The binder covered a mostly helical surface of an archaeal K Homology domain-containing protein, where isoleucine, leucine and tyrosine side chains lay among arginines, lysines and glutamates.

Target sequence: MFTGDDSLYFDTVRVPKDRISIVIGKDGSTKKRIEENGEVKLTIDSNEGEVSIDQMGDAIKSNTAKSVVQAIGRGFNPDKAMLLFEDGMQLVIISLREFAKPGSSRIAQIKARVIGTGGKTRTIIEELTGSFISVYGDTVSIIGDYLAVTYAEEAINMIINGKKHRTVYEFLERKARELRFRRIEESFG

Starting sequence of the 67-residue minibinder: MLEFLLDLDDDDWDELFRELLELARDYDEDDDDDDDDDDDDAAFDDMVFAFLRLRRLVRALRRARRQ

A model of the two together, with the target as the first chain:
Amino acid sequence: MFTGDDSLYFDTVRVPKDRISIVIGKDGSTKKRIEENGEVKLTIDSNEGEVSIDQMGDAIKSNTAKSVVQAIGRGFNPDKAMLLFEDGMQLVIISLREFAKPGSSRIAQIKARVIGTGGKTRTIIEELTGSFISVYGDTVSIIGDYLAVTYAEEAINMIINGKKHRTVYEFLERKARELRFRRIEESFG
Amino acid sequence: MLEFLLDLDDDDWDELFRELLELARDYDEDDDDDDDDDDDDAAFDDMVFAFLRLRRLVRALRRARRQ
């Protein structure tokens, strides 16, 4: 099968300038990890805050490498971002600009409620869903498997809508219990 | 005391967590004031956070004991 240069995937990800050095890593180590796992070539323009991604191998891995760069740009450390290369892991990015104007006190309030005192709210949601959550700029981003990101995103939406944390944790506990019950029924079938 | 905790299985921990959430529910039945919610959330988070950390520690100790 022939695959010429014009059939290969190319994409560009804008990354906040203060996150570019993290995409690169010490001695380029993070960049190399992404390139190896994603089978891509990364070209980084620090002045414009852009990361260009050229497919060098499998197209699915190239698209995952894009998600890894995005995750680092949204505040995840490289080790957590690399989890996206594991089967079934995905990235969800929630834009807070959908709920309030950039730089507003409303966005700051939402961020404070999602993080919680000492980061406890974020950590509790992560623990109850099996996800990782990053609050950076005007986004809340989630890494996890399909169910983890689905329930974590709904928990974040409940917080945005002013729900008490007790209500959020009751929701998450109920969903975990329902999944356990469904597995038991399937075993009997 | 530690031996008691090490004997708890996953269903026991799930039941204890549900009881923790029910306790907070009874405490908060008549709260309609949004300004008070942030203080209640912080105290509630402290309890849940401590519970989850204890559960995580006990699970790690159980895993190490099996090794």
């Amino acid at each position: 099968m022939f695959t010429g240069d014009d059939s290969l995937y190319f994409d560009t990800v804008r990354v906040p300038k203060d996150r570019i050095s993290i995409v690169i890593g010490k001695d380029g180590s993070t960049k190399k990890r992404i390139e190896e796992n994603g089978e891509v070539k990364l070209t980084i323009d620090s002045n414009e805050g852009e990361v260009s991604i050229d497919q060098m191998g499998d197209a699915i891995k190239s698209n995952t490498a894009k998600s890894v760069v995005q995750a680092i740009g949204r505040g995840f450390n490289p080790d957590k971002a690399m989890l996206l290369f594991e089967d079934g892991m995905q990235l969800v990015i929630i834009s807070l600009r959908e709920f309030a104007k950039p730089g507003s006190s409303r966005i700051a309030q939402i961020k404070a409620r999602v993080i919680g005192t000492g980061g406890k709210t974020r950590t509790i949601i992560e623990e109850l869903t099996g996800s990782f959550i990053s609050v950076y700029g005007d986004t809340v981003s989630i890494i996890g498997d399909y169910l983890a990101v689905t329930y974590a995103e709904e928990a974040i939406n409940m917080i945005i809508n002013g729900k008490k944390h007790r209500t959020v944790y009751e929701f998450l506990e109920r969903k975990a219990r329902e999944l356990r019950f469904r597995r038991i029924e399937e075993s009997f079938g | 005391m530690l031996e008691f905790l090490l004997d708890l299985d996953d269903d026991d921990w799930d039941e204890l967590f549900r009881e923790l959430l029910e306790l907070a529910r009874d405490y908060d039945e008549d709260d309609d004031d949004d300004d008070d919610d942030d203080d209640d959330d912080a105290a509630f988070d402290d309890m849940v956070f401590a519970f989850l950390r204890l559960r995580r520690l006990v699970r790690a100790l159980r895993r190490a004991r099996r090794q």

Every structure and every effect on binding described here was computed, not measured. Residues numbered above 100 belong to the target, and the rest to the binder.

In the starting model, the binder's second helix set F17 and L21 against target L128, Y169, E170 and E173. Its third helix laid F44, V48, F49 and L52 across the area around target I124 and Y169. An aspartate-rich loop joined the two helices.

A24E/F44M/L52V/R56A was flagged for a large predicted loss of affinity against the starting design. A24 had touched target R166, F44 had rested on H165, R166 and Y169, L52 had covered I124, E127 and L128, and R56 had paired with E127. The variant could not be placed reliably on the target. Thinner packing and a missing salt bridge may both have contributed, and the starting design stayed.

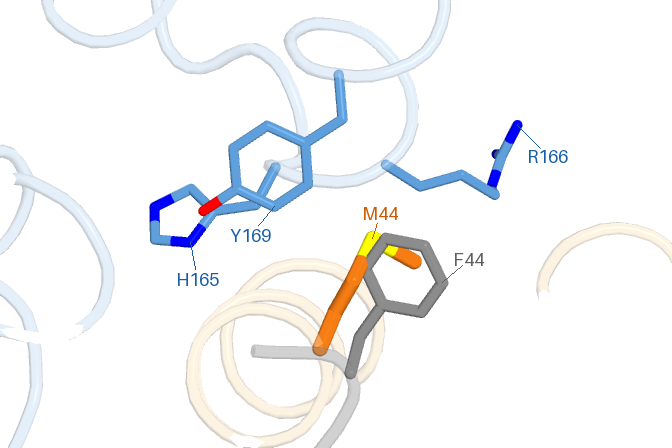
F44M overlaid on the earlier pose beside target H165, R166 and Y169, with the old side chain gray, the new one orange and target residues blue. In every panel, a dashed line is a polar contact in that particular model; the discussion ignores those that don't recur across predictions.

Once L21R/D41H was introduced, the binder was predicted to hold the target far more loosely. L21 had lain against target Y169, E170 and E173, while D41 had formed a salt bridge with R113 and a hydrogen bond to the H165 backbone. No dependable pose emerged, perhaps because one replacement put a charge into a packing site and the other removed an acid facing arginine. Both were dropped.

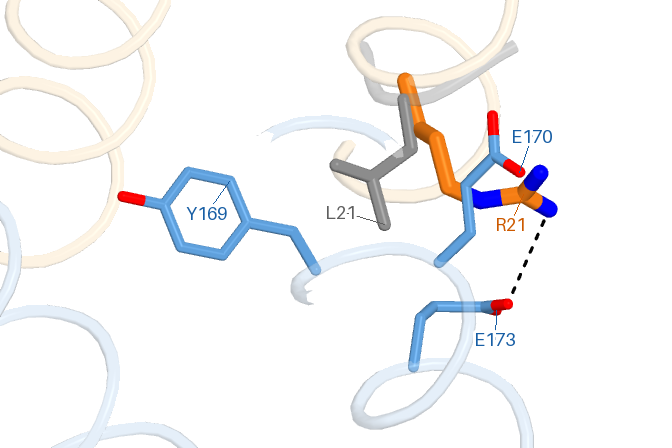
L21R with target Y169, E170 and E173.

The binder with D36I/D39E was predicted to outbind the starting design and became the best design so far. Neither aspartate had kept a steady contact. In the loop, I36 now leaned on target R113 and G162, whereas E39 in the third helix still had no regular partner. The added nonpolar packing seemed the likelier cause, although the replacements were not separated.

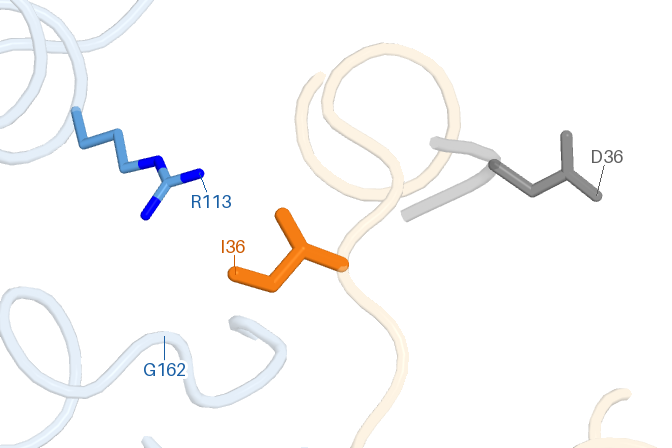
D36I, with the binders superimposed, beside target R113 and G162.

For D28E/D45S, the direction of computed binding was steeply downward. Loop residue D28 had paired with target K164 and R166. D45, in the third helix, had hydrogen-bonded to T121, H165 and Y169 while also touching I124. The variant had no trustworthy placement and was set aside. A short, neutral serine would probably struggle to serve all the partners of that carboxylate.

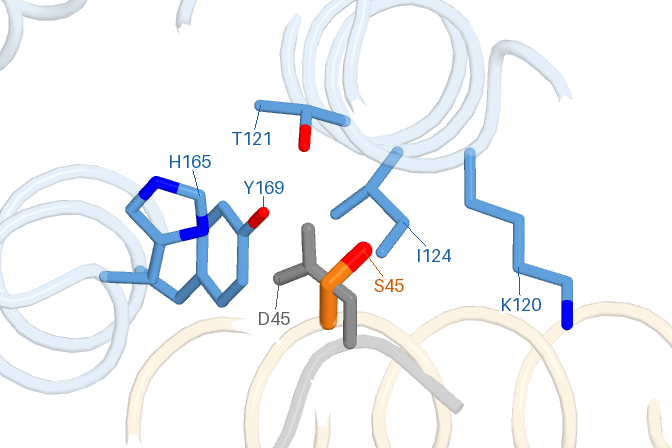
D45S overlaid on the earlier pose near target T121, I124, H165 and Y169.

D28E/A42R/F44L was annotated as affinity-enhancing in the prediction and was carried forward. R42 made a hydrogen bond to target T117, which alanine had only grazed. L44 kept the contacts of phenylalanine with H165, R166 and Y169, and E28 held R166 but released K164. Elsewhere, target E173 gained a salt bridge with binder R18 and lost its contact with L21. Since D28E was tolerated here, D45S became the main suspect in the preceding loss.

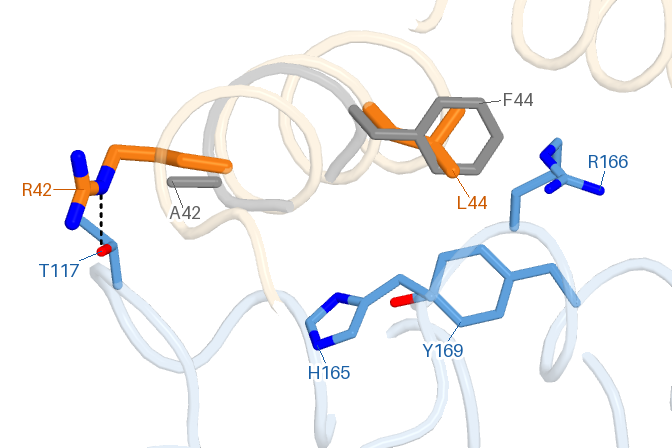
F44L and A42R with target T117, H165, R166 and Y169.

The call for D41E/F49H was that predicted binding stayed flat, so the pair was not kept. The longer E41 reached target R113, restoring a salt bridge that D41 had by then lost, and H49 occupied the phenylalanine's place on K120, T123 and I124. Packing of I36 on G162 and of D45 on H165 disappeared. Gains and losses may have cancelled.

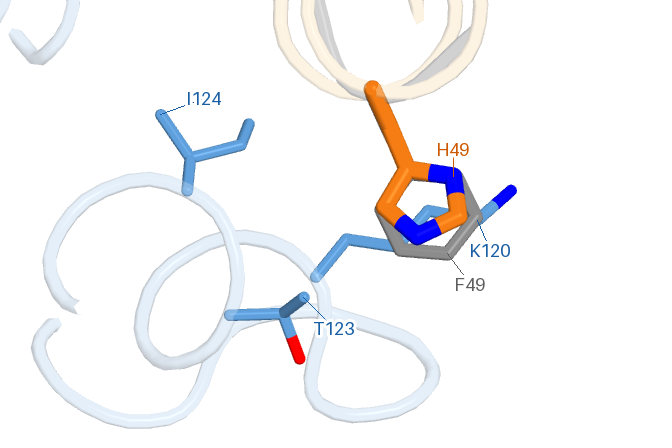
F49H with target K120, T123 and I124.

D34G/A50R was flagged as making no appreciable difference to modelled affinity and was not adopted. Glycine removed the loop's salt bridge from D34 to target K163, while position 50 had no lasting contact as either alanine or arginine. That bridge apparently counted for little, as is common for ion pairs on flexible loops.

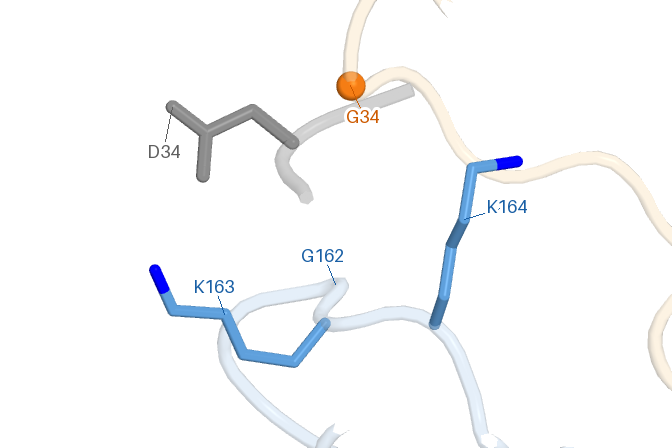
D34G with target G162, K163 and K164.

With R25N/D45E/F49N in place, the binder was expected to bind much more weakly, and the variant was discarded. R25 had bridged to target E170, D45 had held its hydrogen-bond network, and F49 had covered K120, T123 and I124. No reliable pose showed what replaced these contacts. Glutamate kept the charge at position 45 but may have been too long, and the asparagines offered neither a positive charge nor a broad nonpolar face.

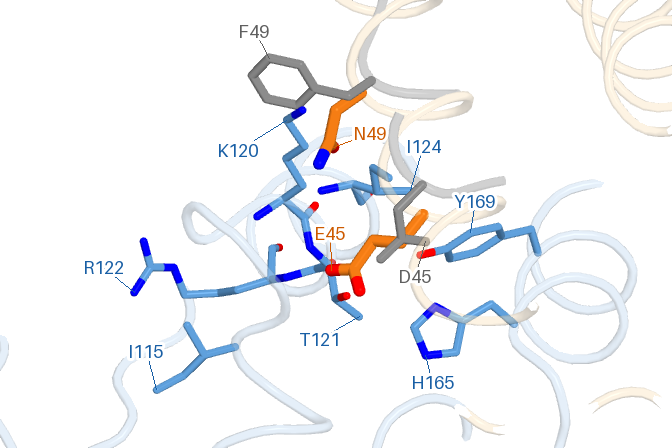
D45E and F49N overlaid on the earlier pose near target K120, T121, I124, H165 and Y169.

The binder with D33E/V48T fell far short of the best design so far in predicted binding and was rejected. D33 had held target K164 through a backbone hydrogen bond and R166 through a salt bridge, and E33 kept neither. V48 had sat on I124 and Y169, but the binder shifted to a different pose, with T48 against A108. Threonine is close to valine in size, so its hydroxyl may have been unwelcome on that nonpolar patch.

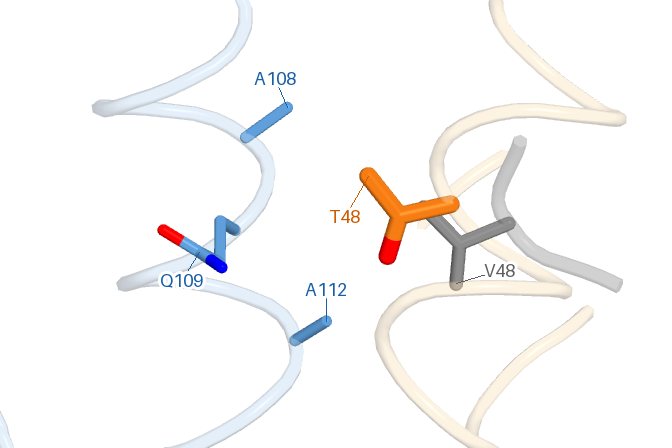
V48T, with the binders superimposed, beside target A108, Q109 and A112.

For D34G/D41E/D46E/R53M, computed binding moved upward, making this the best design so far. E41 again reached target R113, and E46 added packing against K120 to the existing salt bridge. G34 gave up K163, M53 only brushed T123 and E127, and D45 lost its packing against H165. The longer acids plausibly suited the two basic side chains better, though no replacement was tested alone.

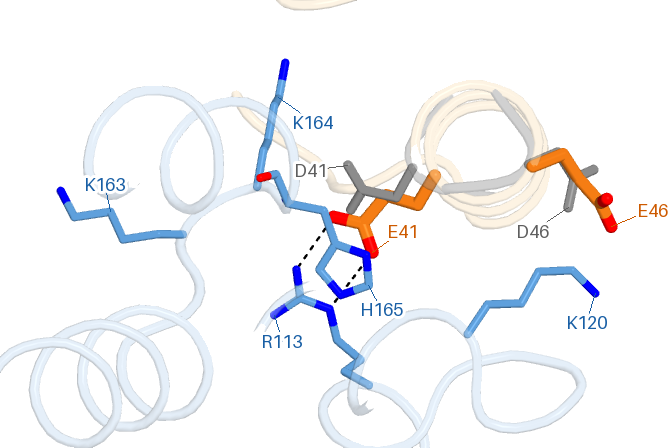
D41E and D46E with target R113, K120 and H165.

A24G/D33G/A43D was annotated as affinity-reducing in the model and was left behind. Position 24 skimmed target R166 before and after, and positions 33 and 43 had no stable partners. Binder D14 came close to the like-charged E173, but the contacts otherwise explained little. Glycine may have destabilized the second helix.

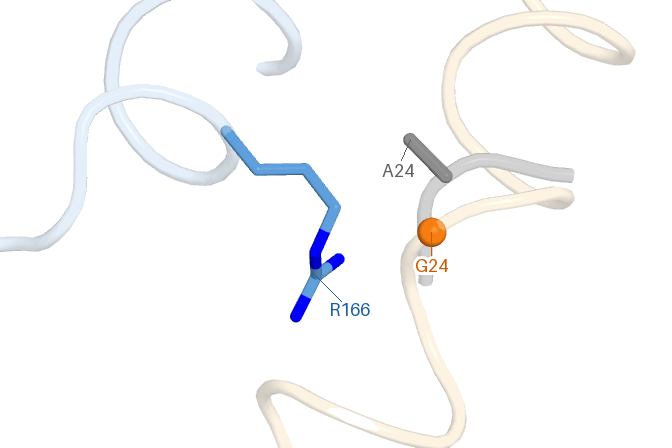
A24G with target R166.

The call for F17L/A24G/F49H was that predicted binding went down, and the variant was not retained. L17 still touched target E173 but no longer reached L128, while H49 kept the same neighbours as phenylalanine. New hydrogen bonds from the L21 backbone to R166 and from R42 to T117 came with lost packing of E28 on R166 and L44 on H165. Reduced nonpolar coverage was one possible explanation, and the helix glycine another.

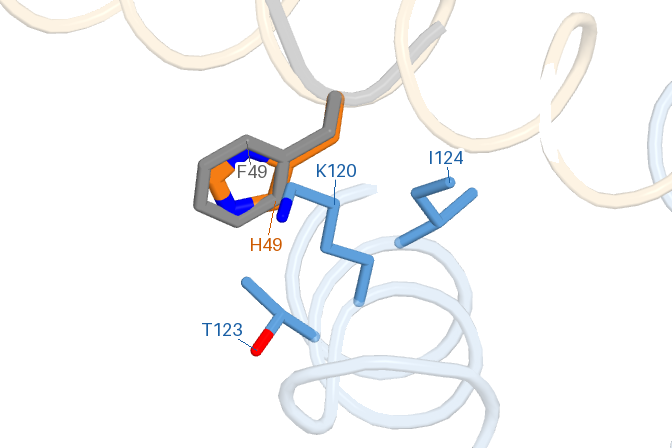
F49H beside target K120, T123 and I124.

E41T/R42Y/L52Y drew a flag for a large computed affinity loss and went no further. E41 had engaged target R113 and H165, R42 had by now only a marginal contact with T117, and L52 had fitted against I124, E127 and L128. The variant's placement was too uncertain to interpret. Threonine could not supply the salt bridge, and tyrosine may have been too bulky for the leucine site.

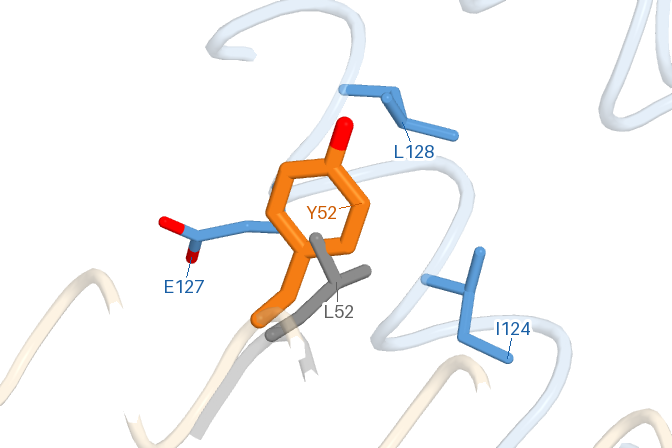
L52Y with target I124, E127 and L128.

Once R25Q/E28D was made, the modelled binder held the target more loosely, so R25 and E28 stayed. Q25 still lay against target R166 and avoided the like-charge approach there, but lost the salt bridge to E170. E28 had been pairing with both K164 and R166 at this stage, and the shorter D28 held neither. Aspartate had made those bridges in earlier designs, so the preferred length probably depended on the surrounding loop.

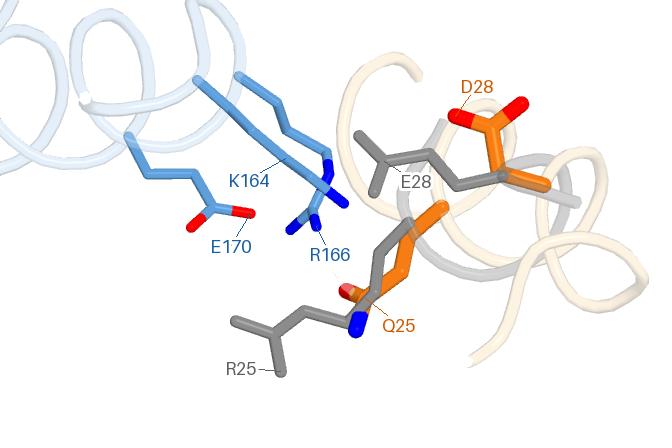
R25Q and E28D with target K164, R166 and E170.

The binder with D32G/F49H underperformed the best design so far in predicted binding and was dropped. Loop position 32 had no persistent contact in either form, and H49 remained on target K120, T123 and I124. Binder D14 gained packing against R177, which did not account for a decline. The smaller, more polar histidine may have covered its site less effectively, or glycine may have loosened the loop.

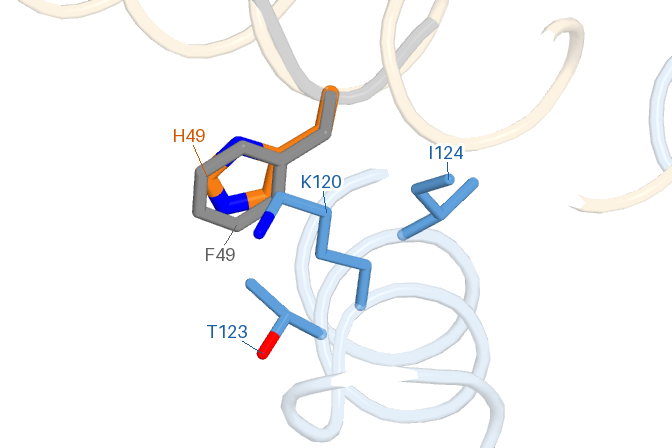
F49H and target residues K120, T123 and I124.

For D33G/A60E, computed binding moved in neither direction, and the best design so far was unchanged. Neither the loop position nor the site late in the third helix engaged the target steadily, before or after. This apparent tolerance of D33G suggested that A24G or A43D lay behind the earlier loss with A24G/D33G/A43D.

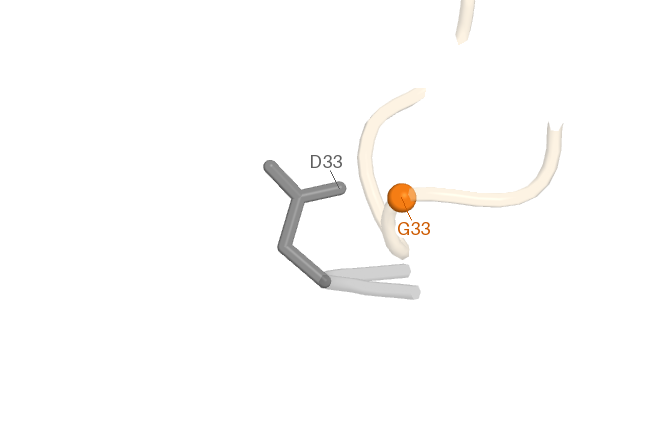
D33G, with no target residue near enough to draw.

The annotation for R42D/F49H/R62K was a reduction in predicted affinity, and none of the three was kept. D42 made a hydrogen bond to target T117, H49 retained its usual neighbours, and position 62 stayed out of the interface, so the contacts gave no clear cause. F49H had now accompanied three declines and one neutral result, consistent with a cost that D41E might have offset in the neutral case.

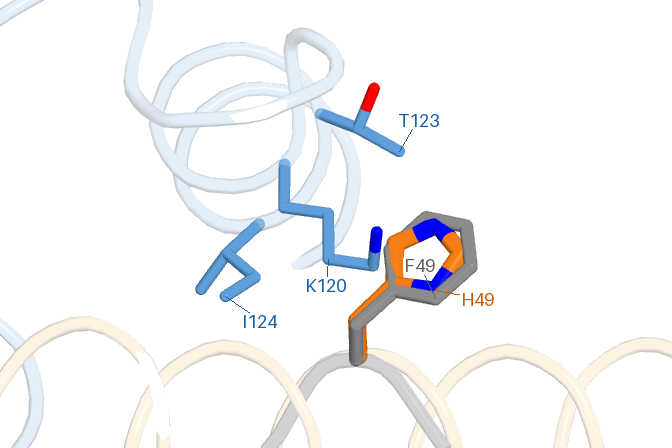
F49H next to target K120, T123 and I124.

The call for D14E/F17I/R55Q was that modelled binding fell sharply, and the variant was rejected. E14 kept the salt bridge to target R180 and touched R177, but sat near the like-charged E173. I17 lost L128 and scarcely reached E173, while Q55 gave up a faint contact with E127. The bridge from R25 to E170 also vanished, as did packing of R18 on E173 and E28 on R166. Repulsion and loss of the aromatic ring may together have unsettled the second helix.

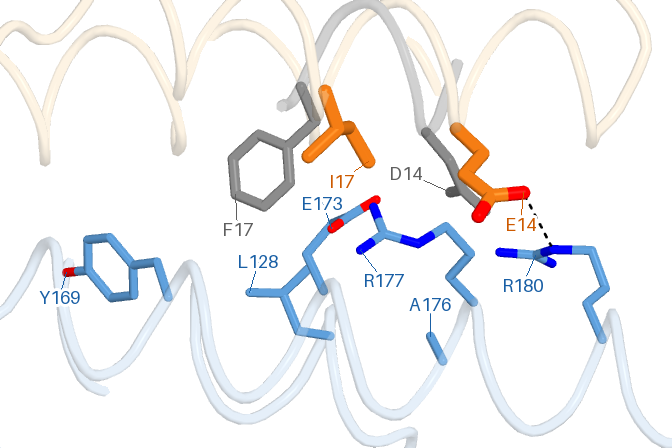
D14E and F17I with target L128, E173, R177 and R180.

The best design overall combined D36I/D39E, D28E/A42R/F44L and D34G/D41E/D46E/R53M. It was predicted to bind far better than the starting design, with a confidently modelled interface.

Final sequence: MLEFLLDLDDDDWDELFRELLELARDYEEDDDDGDIDDEDERALDEMVFAFLMLRRLVRALRRARRQ

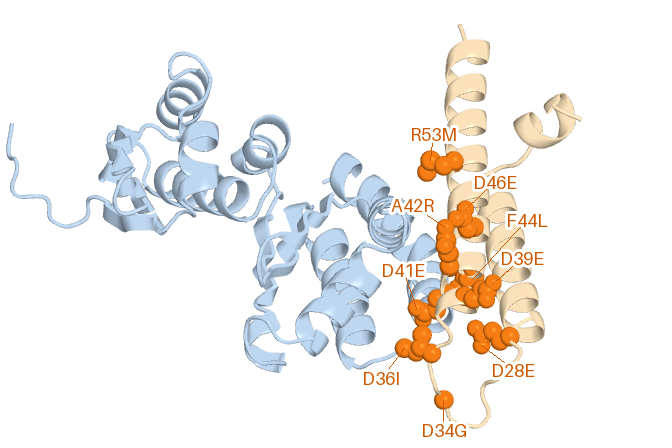
The whole final complex, with the target pale blue, the binder pale orange and side chains that differ from the start as orange spheres.

The predictions favored a nonpolar core over target I124, L128 and Y169, built from phenylalanine at binder positions 17 and 49, leucine at 21, 44 and 52, and valine at 48. Within it, D45 hydrogen-bonded to T121, H165 and Y169, and both variants that replaced it fared far worse. Around the core, they favored complementary charges with enough reach: E28 for target K164 and R166, E41 for R113, E46 for K120, and D11 and D14 for the R177 and R180 patch. Binder R18, R25 and R56 answered target E173, E170 and E127, respectively.

Because replacements always came in groups, these preferences remained inferences. With that limit, the predictions argued against polar residues at 48 and 49, smaller side chains at 17, a charge at 21, glycine at 24, a change of size at 52 and loss of the acid at 41. Positions 34, 50 and 60 appeared to leave more freedom.